# Designing a minibinder around a tryptophan of CsgC

A tryptophan sits on a strand of the curli assembly protein CsgC from Bacteroidia, between a lysine and an aspartate. An 87-residue minibinder is modelled lying across it. All structures and outcomes here come from computer prediction, not from experiment.

Target: MISKLIIFSSLYFCFNVLNIEKQLPVKVWIDIEGELPNLSLKAMLLNNGDKDLSLSYVLKITKKGRLGESNSLQKGAFIAAQNKITSLSESRMNLRKGDKLIARLLVYHDKIIVAQDSVVFHGDNY

Starting binder: NIIRLIIMVIYYQIKIVRTIRDIKLLQEYLEDVEERMRRNGATRISISRVRRFRRMIRRDIRELRRLLKLYFEAVEELEKELKRENQ

A model of the two together, with the target as the first chain:
């Protein structure tokens, strides 16, 4: 009886310790689709955990072309549903050959970065 | 000892479940991507997108294999320790 109680207490303690693990169970990526010159960039998040998460994101997009550089910033709060992929935003843009696109996605929980992705897209490669 | 091995087994079990979820979710998303590619036609961008998703899934499968090995090693060692305690 005592050893079973110790085993159950240890299991309960282990679950609590594992829940304190620093990494949230999320992955993010920037998904690019379309055809030149019309691209769509989607900020995507996968939550492989057992709970919905209240998060926020920042998507920064820089386009460098012949006529100069343009920047855009998207941000927002969202709920990441458990065991699902969530689309955070969609950005449509025109990209020509010779242009360079740099996108950075940051995802926060309580002002702390928990996931990020960056992509460099060259118009010449497509 | 026994408590350490129990902690390791639980840790690997949780990581395995999460890795399986990752694989399932990515495969379902890839199926949607491939369906849209069939409907709309393949492009260099869509082909590159599919290739990237397949690499993500392959990395997760390798991770799953690694975790399964570690999990079964920890289970085996735990069984040995439990038998020693019963003697």
């Amino acid at each position: 009886m005592i050893s079973k109680l110790i085993i159950f207490s240890s299991l309960y303690f282990c679950f609590n310790v594992l829940n304190i693990e620093k990494q949230l169970p999320v992955k993010v990526w920037i998904d690019i689709e379309g055809e030149l010159p019309n691209l769509s960039l989607k900020a995507m998040l996968l939550n492989n955990g057992d709970k919905d998460l209240s998060l926020s994101y920042v998507l920064k997009i820089t386009k460098k072309g012949r006529l100069g550089e343009s920047n855009s910033l998207q941000k927002g709060a969202f709920i990441a549903a458990q065991n699902k992929i969530t689309s955070l935003s969609e950005s449509r843009m025109n990209l020509r050959k010779g242009d360079k696109l740099i996108a950075r996605l940051l995802v926060y929980h309580d002002k702390i970065i928990v996931a990020q992705d960056s992509v460099v897209f060259h118009g010449d490669n497509y | 000892n026994i408590i350490r091995l129990i902690i390791m087994v639980i840790y690997y079990q949780i990581k395995i479940v999460r890795t399986i979820r990752d694989i399932k979710l990515l495969q379902e998303y890839l199926e949607d991507v491939e369906e849209r590619m069939r409907r709309n036609g393949a492009t260099r961008i869509s082909i590159s997108r599919v290739r990237r998703f397949r690499r993500m899934i392959r990395r997760d499968i390798r991770e799953l294999r690694r975790l399964l090995k570690l999990y079964f090693e920890a289970v085996e060692e735990l069984e040995k320790e439990l038998k020693r305690e019963n003697q």

Edits are always to the binder. Each mutant is made from, and compared with, the incumbent, meaning the best design so far.

## Helix 1 and the target's N48 loop

What does I10->F + R21->D do in helix 1? The mutant is predicted to bind worse. Binder F10 leaves target L18 for L11, Y12, C14 and F15, and the pose shifts. Binder R21 had hydrogen-bonded to the backbone of target N48 and paired with D50, whereas D21 only grazes N48. An acid near target D50 may be unwelcome, though either edit could be responsible.

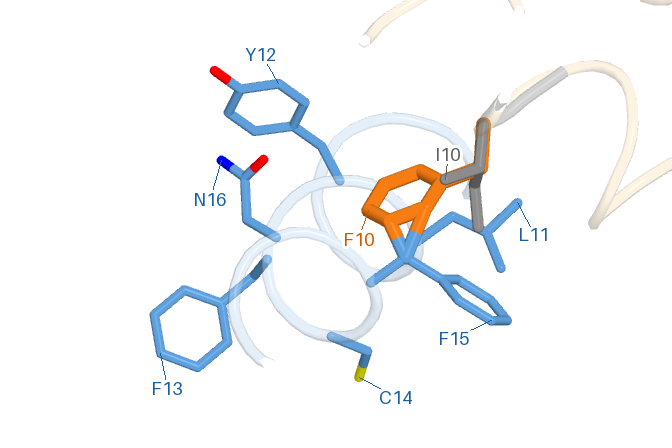
I10->F near target L11, Y12, C14 and F15, with the old binder laid onto the new pose, the old side chain gray, the new one orange and target residues blue. Each close-up shows one of several predicted models, with close polar atoms joined by dashes; only those that persist from model to model count as bonds in the text.

How does I3->P + R21->N fare? Predicted binding is unchanged, and the starting design stays. Binder I3 hardly reached target S10, and proline finds no lasting partner. Binder N21 gives up the links to target N48 and D50 but hydrogen-bonds to N83, which suggests that a neutral amide can stand in for arginine here.

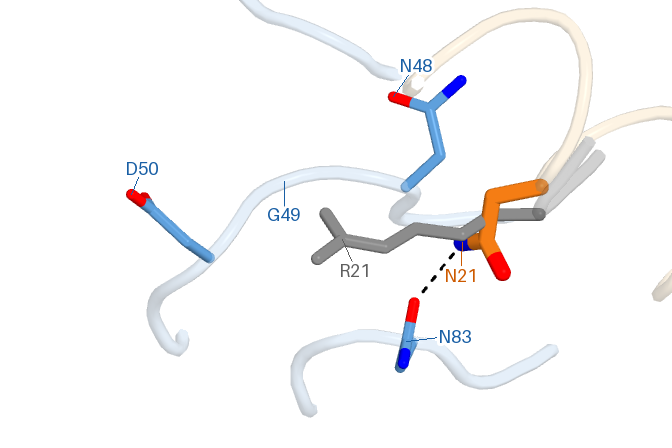
R21->N with target N48, G49, D50 and N83.

And Y11->M + V17->R, also in helix 1? This pair is predicted to be helpful and becomes the incumbent. Binder position 11 has no steady contact before or after. Binder V17 had none either, but the longer, positive R17 forms a salt bridge with target D50, while binder R21 adds a hydrogen bond to the backbone of target G49. These polar links are a plausible source of the gain.

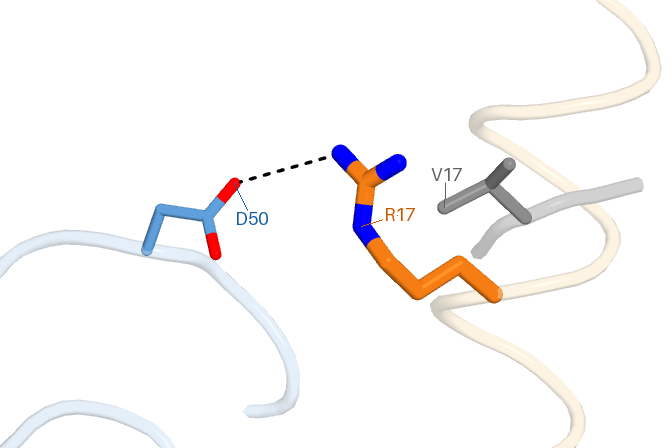
V17->R with target D50.

What follows from R21->Y + R44->Q, one edit in each helix? Predicted binding is sharply reduced. Binder Y21 rests against target N83, abandoning N48, G49 and D50, and binder R17 loses its salt bridge too. Binder Q44 lies on target Y126 without the arginine's hydrogen bond to the N125 backbone. A bulky ring may fit the polar loop poorly, but the two effects cannot be separated.

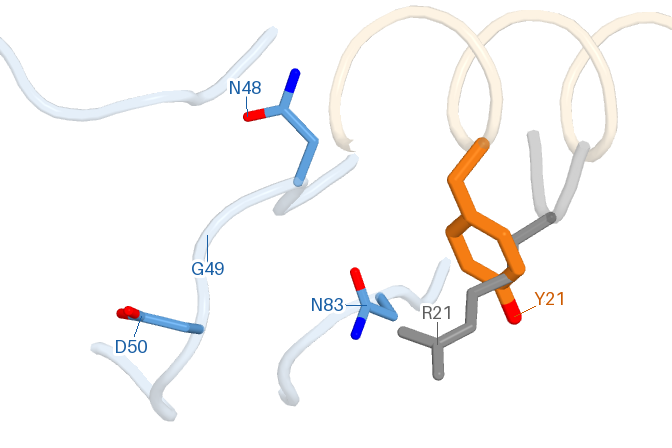
R21->Y with target N48, G49, D50 and N83.

## Helix 2 and the target's W29 strand

What happens with R52->A + M56->S in helix 2? The pair is predicted to be strongly deleterious. Binder R52 had hydrogen-bonded to the backbone of target I30 and paired with D117, and alanine reaches neither. Binder M56 had lain against target W29, while serine merely brushes K27. The pose shifts, probably because the short side chains leave this stretch of helix little to hold.

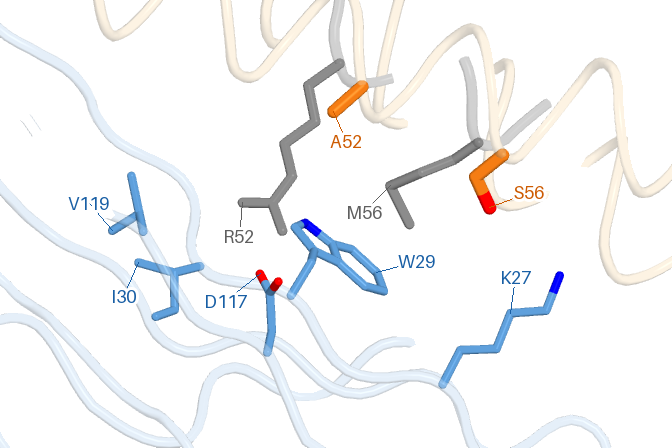
R52->A + M56->S with target K27, W29, I30, D117 and V119.

How about R21->Q + F53->Y? Predicted binding is improved, and both edits are carried forward. Binder Y53 keeps the phenylalanine's packing on target W29 and D31 and adds hydrogen bonds to them, as its new hydroxyl allows. Binder Q21 settles against target N48 and N83. The gain comes even though binder positions 17 and 21 lose their salt bridges to target D50, and binder Y29 lets go of target W29 and D31.

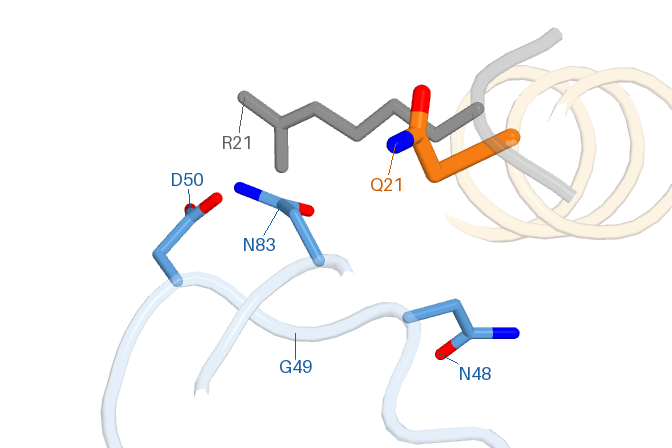
R21->Q with target N48, G49, D50 and N83.

What is the effect of I45->Q + Y53->N, both in helix 2? The mutant is predicted to bind far worse. Binder I45 had spread over target E33, G34, E35, F121 and Y126, of which glutamine retains only F121. Binder N53 scarcely reaches target W29 and D31, and the pose shifts. Polar amides seem poor substitutes for the nonpolar surface of an isoleucine and a ring.

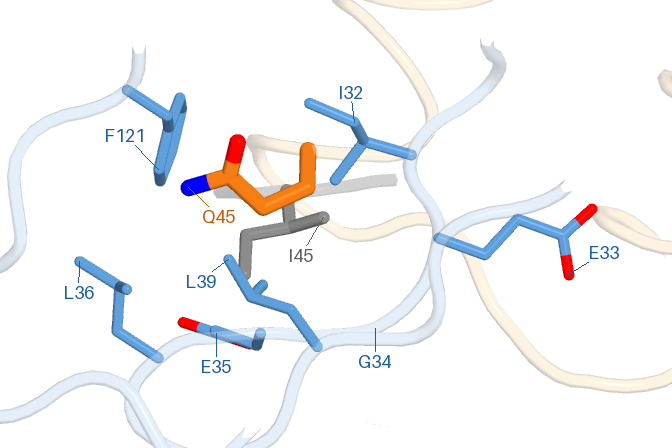
I45->Q with target I32, E33, G34, E35, L36, L39 and F121.

## The margins of the site

What does I7->W + M11->L change, early in helix 1? It is predicted to be neutral, so the incumbent stands. Binder W7 meets target F13, where I7 had no steady partner, while L11 loosens the contact that M11 now makes with target I20. The changes may cancel, or this margin may simply contribute little.

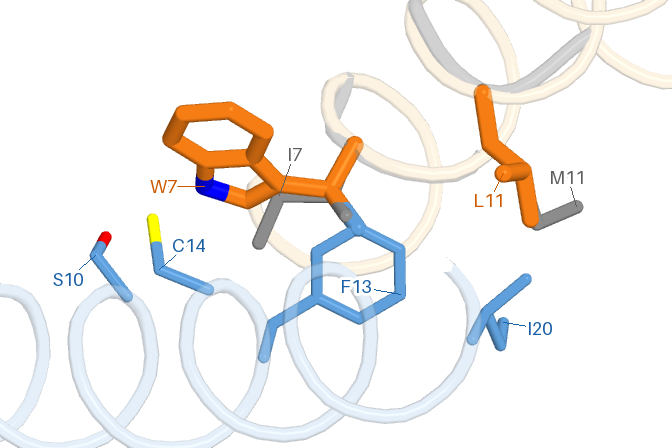
I7->W + M11->L with target S10, F13, C14 and I20, the old binder laid onto the new pose.

And R18->W + R49->K, one in each helix? Together they are predicted to be very harmful. Binder W18 keeps the packing on target P25 and N48, along with its own backbone's hydrogen bond to N48. Binder K49 keeps the salt bridges to target D31 and E33 but not the arginine's packing on them. Binder I45 and S48 also lose packing on target E35 and Y126, respectively. These modest changes do not fully explain so large a drop.

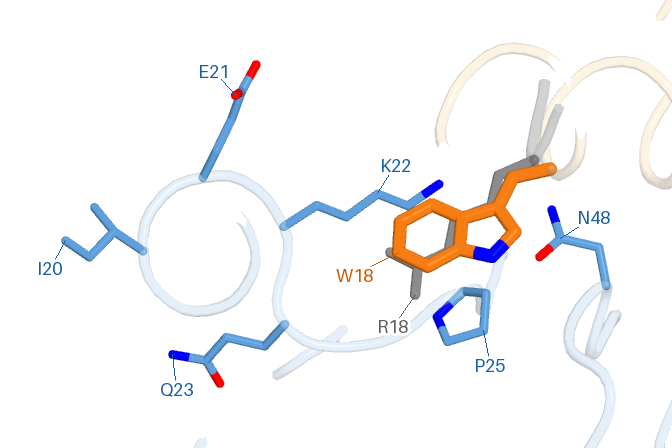
R18->W with target I20, E21, K22, Q23, P25 and N48.

## The target's L46 patch and the charges nearby

How does the binder take I3->F + L26->S in helix 1? Predicted binding is greatly reduced. Binder position 3 stays clear of the target with either side chain. Binder L26 had nestled against target W29 and L46, whereas serine only skims L46 and I85. The likelier cause is the loss of leucine from this hydrophobic patch.

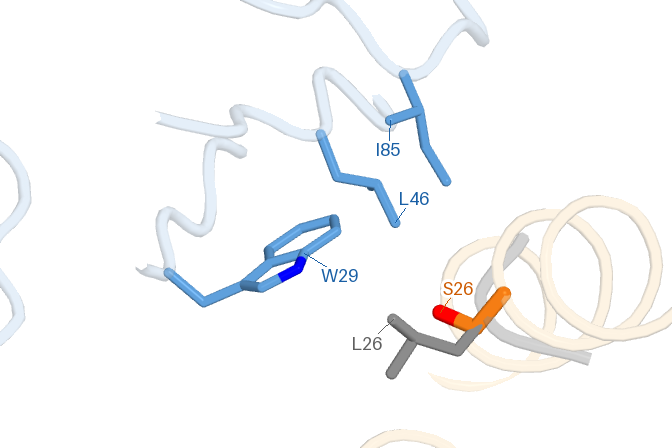
L26->S with target W29, L46 and I85.

What comes of R49->K + D60->N in helix 2? This mutant is predicted to bind much worse. Binder K49 again holds its salt bridges to target D31 and E33 without packing on them. Binder N60 reduces the salt bridge with target K27 to a hydrogen bond, and binder I45 slips off target F121. The missing negative charge may matter, although D60->N is not tested alone.

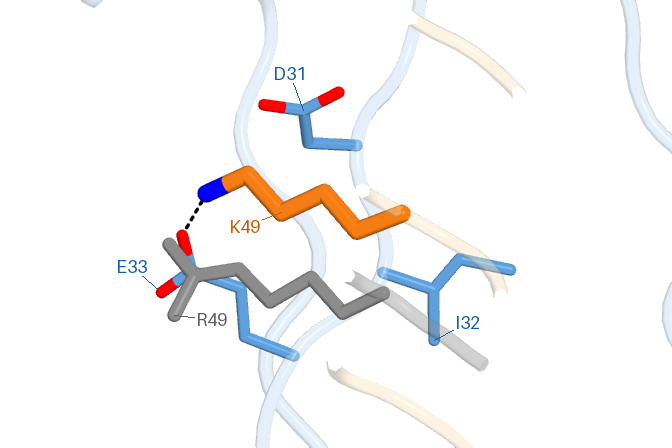
R49->K with target D31, I32 and E33.

What about L25->F + L26->A, neighbors in helix 1? The pair is predicted to be highly deleterious. Binder L25 had fitted among target L46, N83, K84 and I85, but the larger F25 touches only L46 and I85. Binder A26 has no steady contact, the pose shifts, and binder D22 loses its salt bridge to target K27. An extra ring next door apparently cannot make up for the missing leucine.

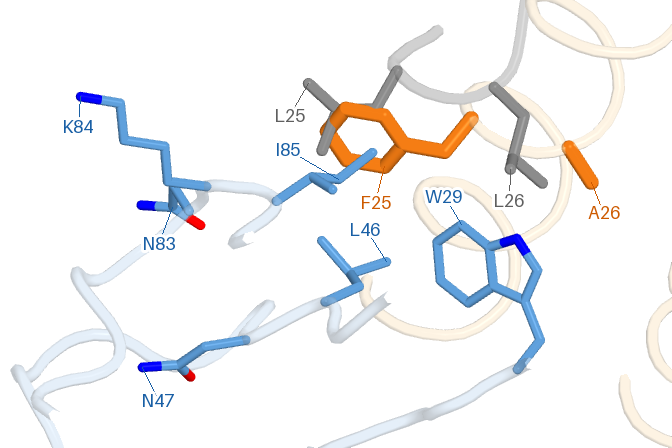
L25->F + L26->A with target W29, L46, N47, N83, K84 and I85.

Where does L26->G + R49->H lead? Predicted binding is reduced by a wide margin. Binder G26 has no side chain to offer target W29 and L46, and glycine tends to weaken a helix. Binder H49, shorter and mostly uncharged, touches target D31 but loses the salt bridges to D31 and E33. The pose shifts. Serine, alanine and glycine at binder position 26 all accompany large losses, which points to the leucine even though each came with another edit.

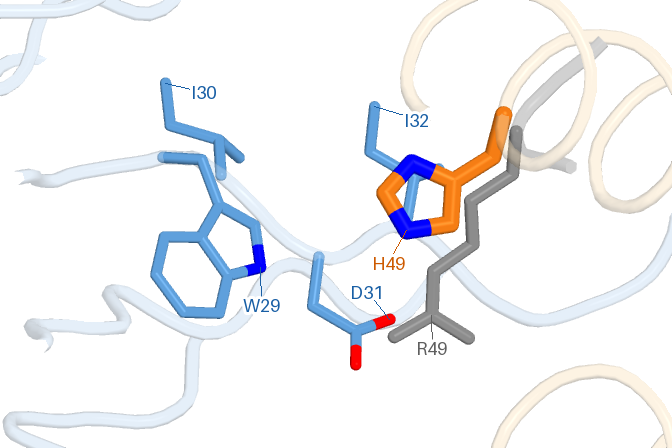
R49->H with target W29, I30, D31 and I32, the old binder laid onto the new pose.

## Helix 1 beside target P25, K27 and N48

What does I7->V + R18->W bring? The mutant is predicted to bind worse. Binder V7 picks up target F13 and V17, and W18 preserves the arginine's contacts with target P25 and N48, so the contacts offer no explanation. Both mutants carrying W18 fall behind, which casts suspicion on the tryptophan without isolating it.

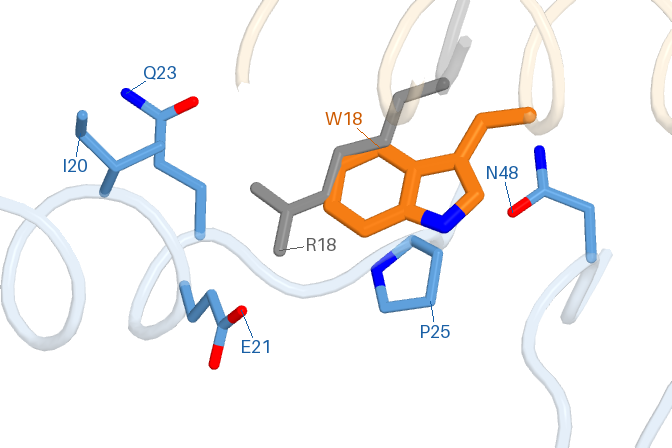
R18->W with target I20, E21, Q23, P25 and N48.

How does Q21->N + D22->S compare? It is predicted to be beneficial and becomes the new incumbent. Binder N21 touches target N48 and N83 more lightly than glutamine did. Binder S22 trades the salt bridge with target K27 for a hydrogen bond, and still rests on N48 without hydrogen-bonding to it. Smaller side chains may let the helix sit more comfortably, but the thinner contacts do not themselves account for the gain.

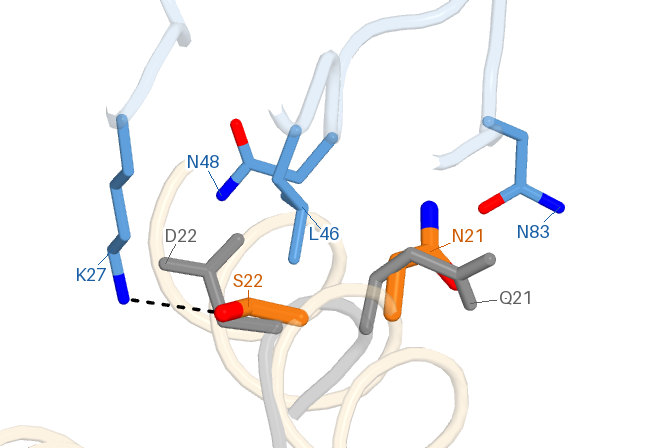
Q21->N + D22->S with target K27, L46, N48 and N83.

## The arginines of helix 2

What is the result of R44->K + R52->K? The swap is predicted to be harmless, with no gain to displace the incumbent. Binder K44 stays on target Y126 but drops the hydrogen bond to the N125 backbone. Binder K52 reproduces the arginine's contacts with target W29, the I30 backbone and D117. A long, positive side chain seems sufficient at both positions.

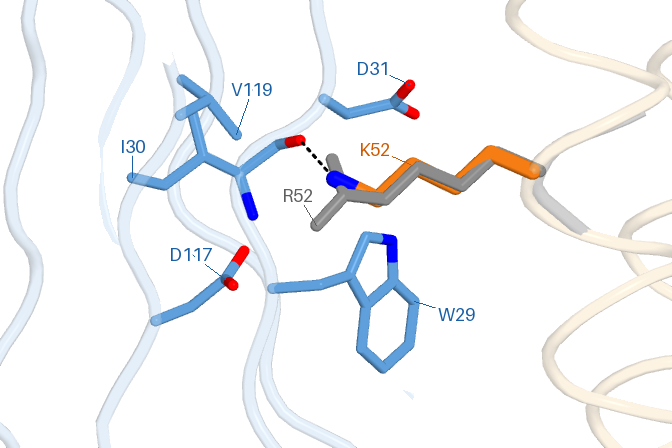
R52->K with target W29, I30, D31, D117 and V119.

And R49->K + R52->K? Predicted binding is essentially unchanged, and the incumbent is kept. Binder K49 remains paired with target D31 and E33 and packs on D31. Binder K52 keeps target W29 and the I30 backbone while moving its salt bridge from D117 to D31. Lysine is therefore tolerated at 49 here, so the earlier losses with it may reflect the accompanying edits or the different incumbent.

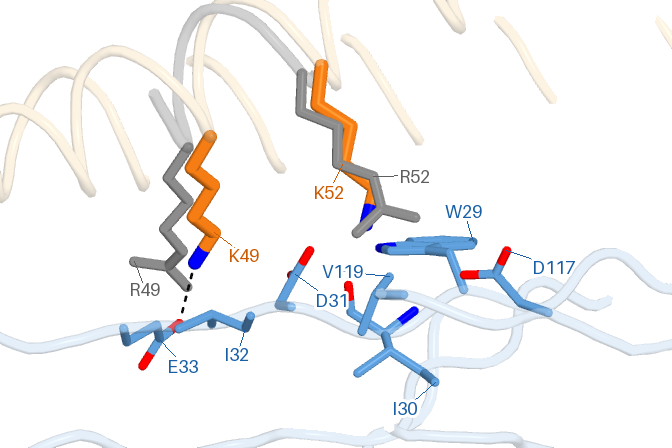
R49->K + R52->K with target W29, I30, D31, I32, E33, D117 and V119.

## The whole interface

The best design differs from the start by Y11->M + V17->R + R21->N + D22->S + F53->Y. It is predicted to bind far better than the starting binder, and its interface is modelled with confidence.

Final binder: NIIRLIIMVIMYQIKIRRTINSIKLLQEYLEDVEERMRRNGATRISISRVRRYRRMIRRDIRELRRLLKLYFEAVEELEKELKRENQ

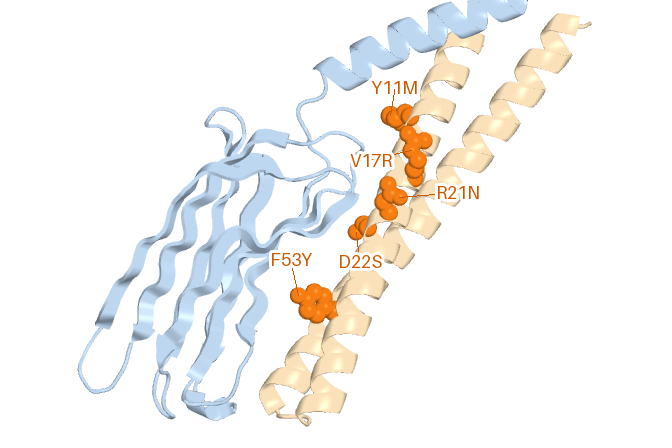
The final complex, with the target pale blue, the binder pale orange and the side chains that differ from the start as orange spheres.

## What this target wants from a binder

The predictions favor a hydrophobic center. Binder L26 covers target W29 and L46, with binder L25 and Y29 alongside on target I85. From helix 2, binder M56 and Y53 also meet target W29, the tyrosine combining ring packing with hydrogen bonds to W29 and D31. Binder I45 extends the packing to target F121 and Y126.

Around that center, the predictions favor matched charges: arginine or lysine at binder 49 and 52 for target D31, E33 and D117, and aspartate at binder 60 for target K27. Near target N48, the favored combination keeps arginine at binder 18, with a neutral amide at 21 and serine at 22. Not every salt bridge appears necessary, since predicted binding improves in mutants that lose those from binder 17, 21 and 22.

The changes to avoid, each seen only alongside another edit, are small side chains at binder 26, 52 and 56, amides at 45, 53 and 60, histidine at 49, aspartate at 21, and bulky rings at 18, 21 and 25.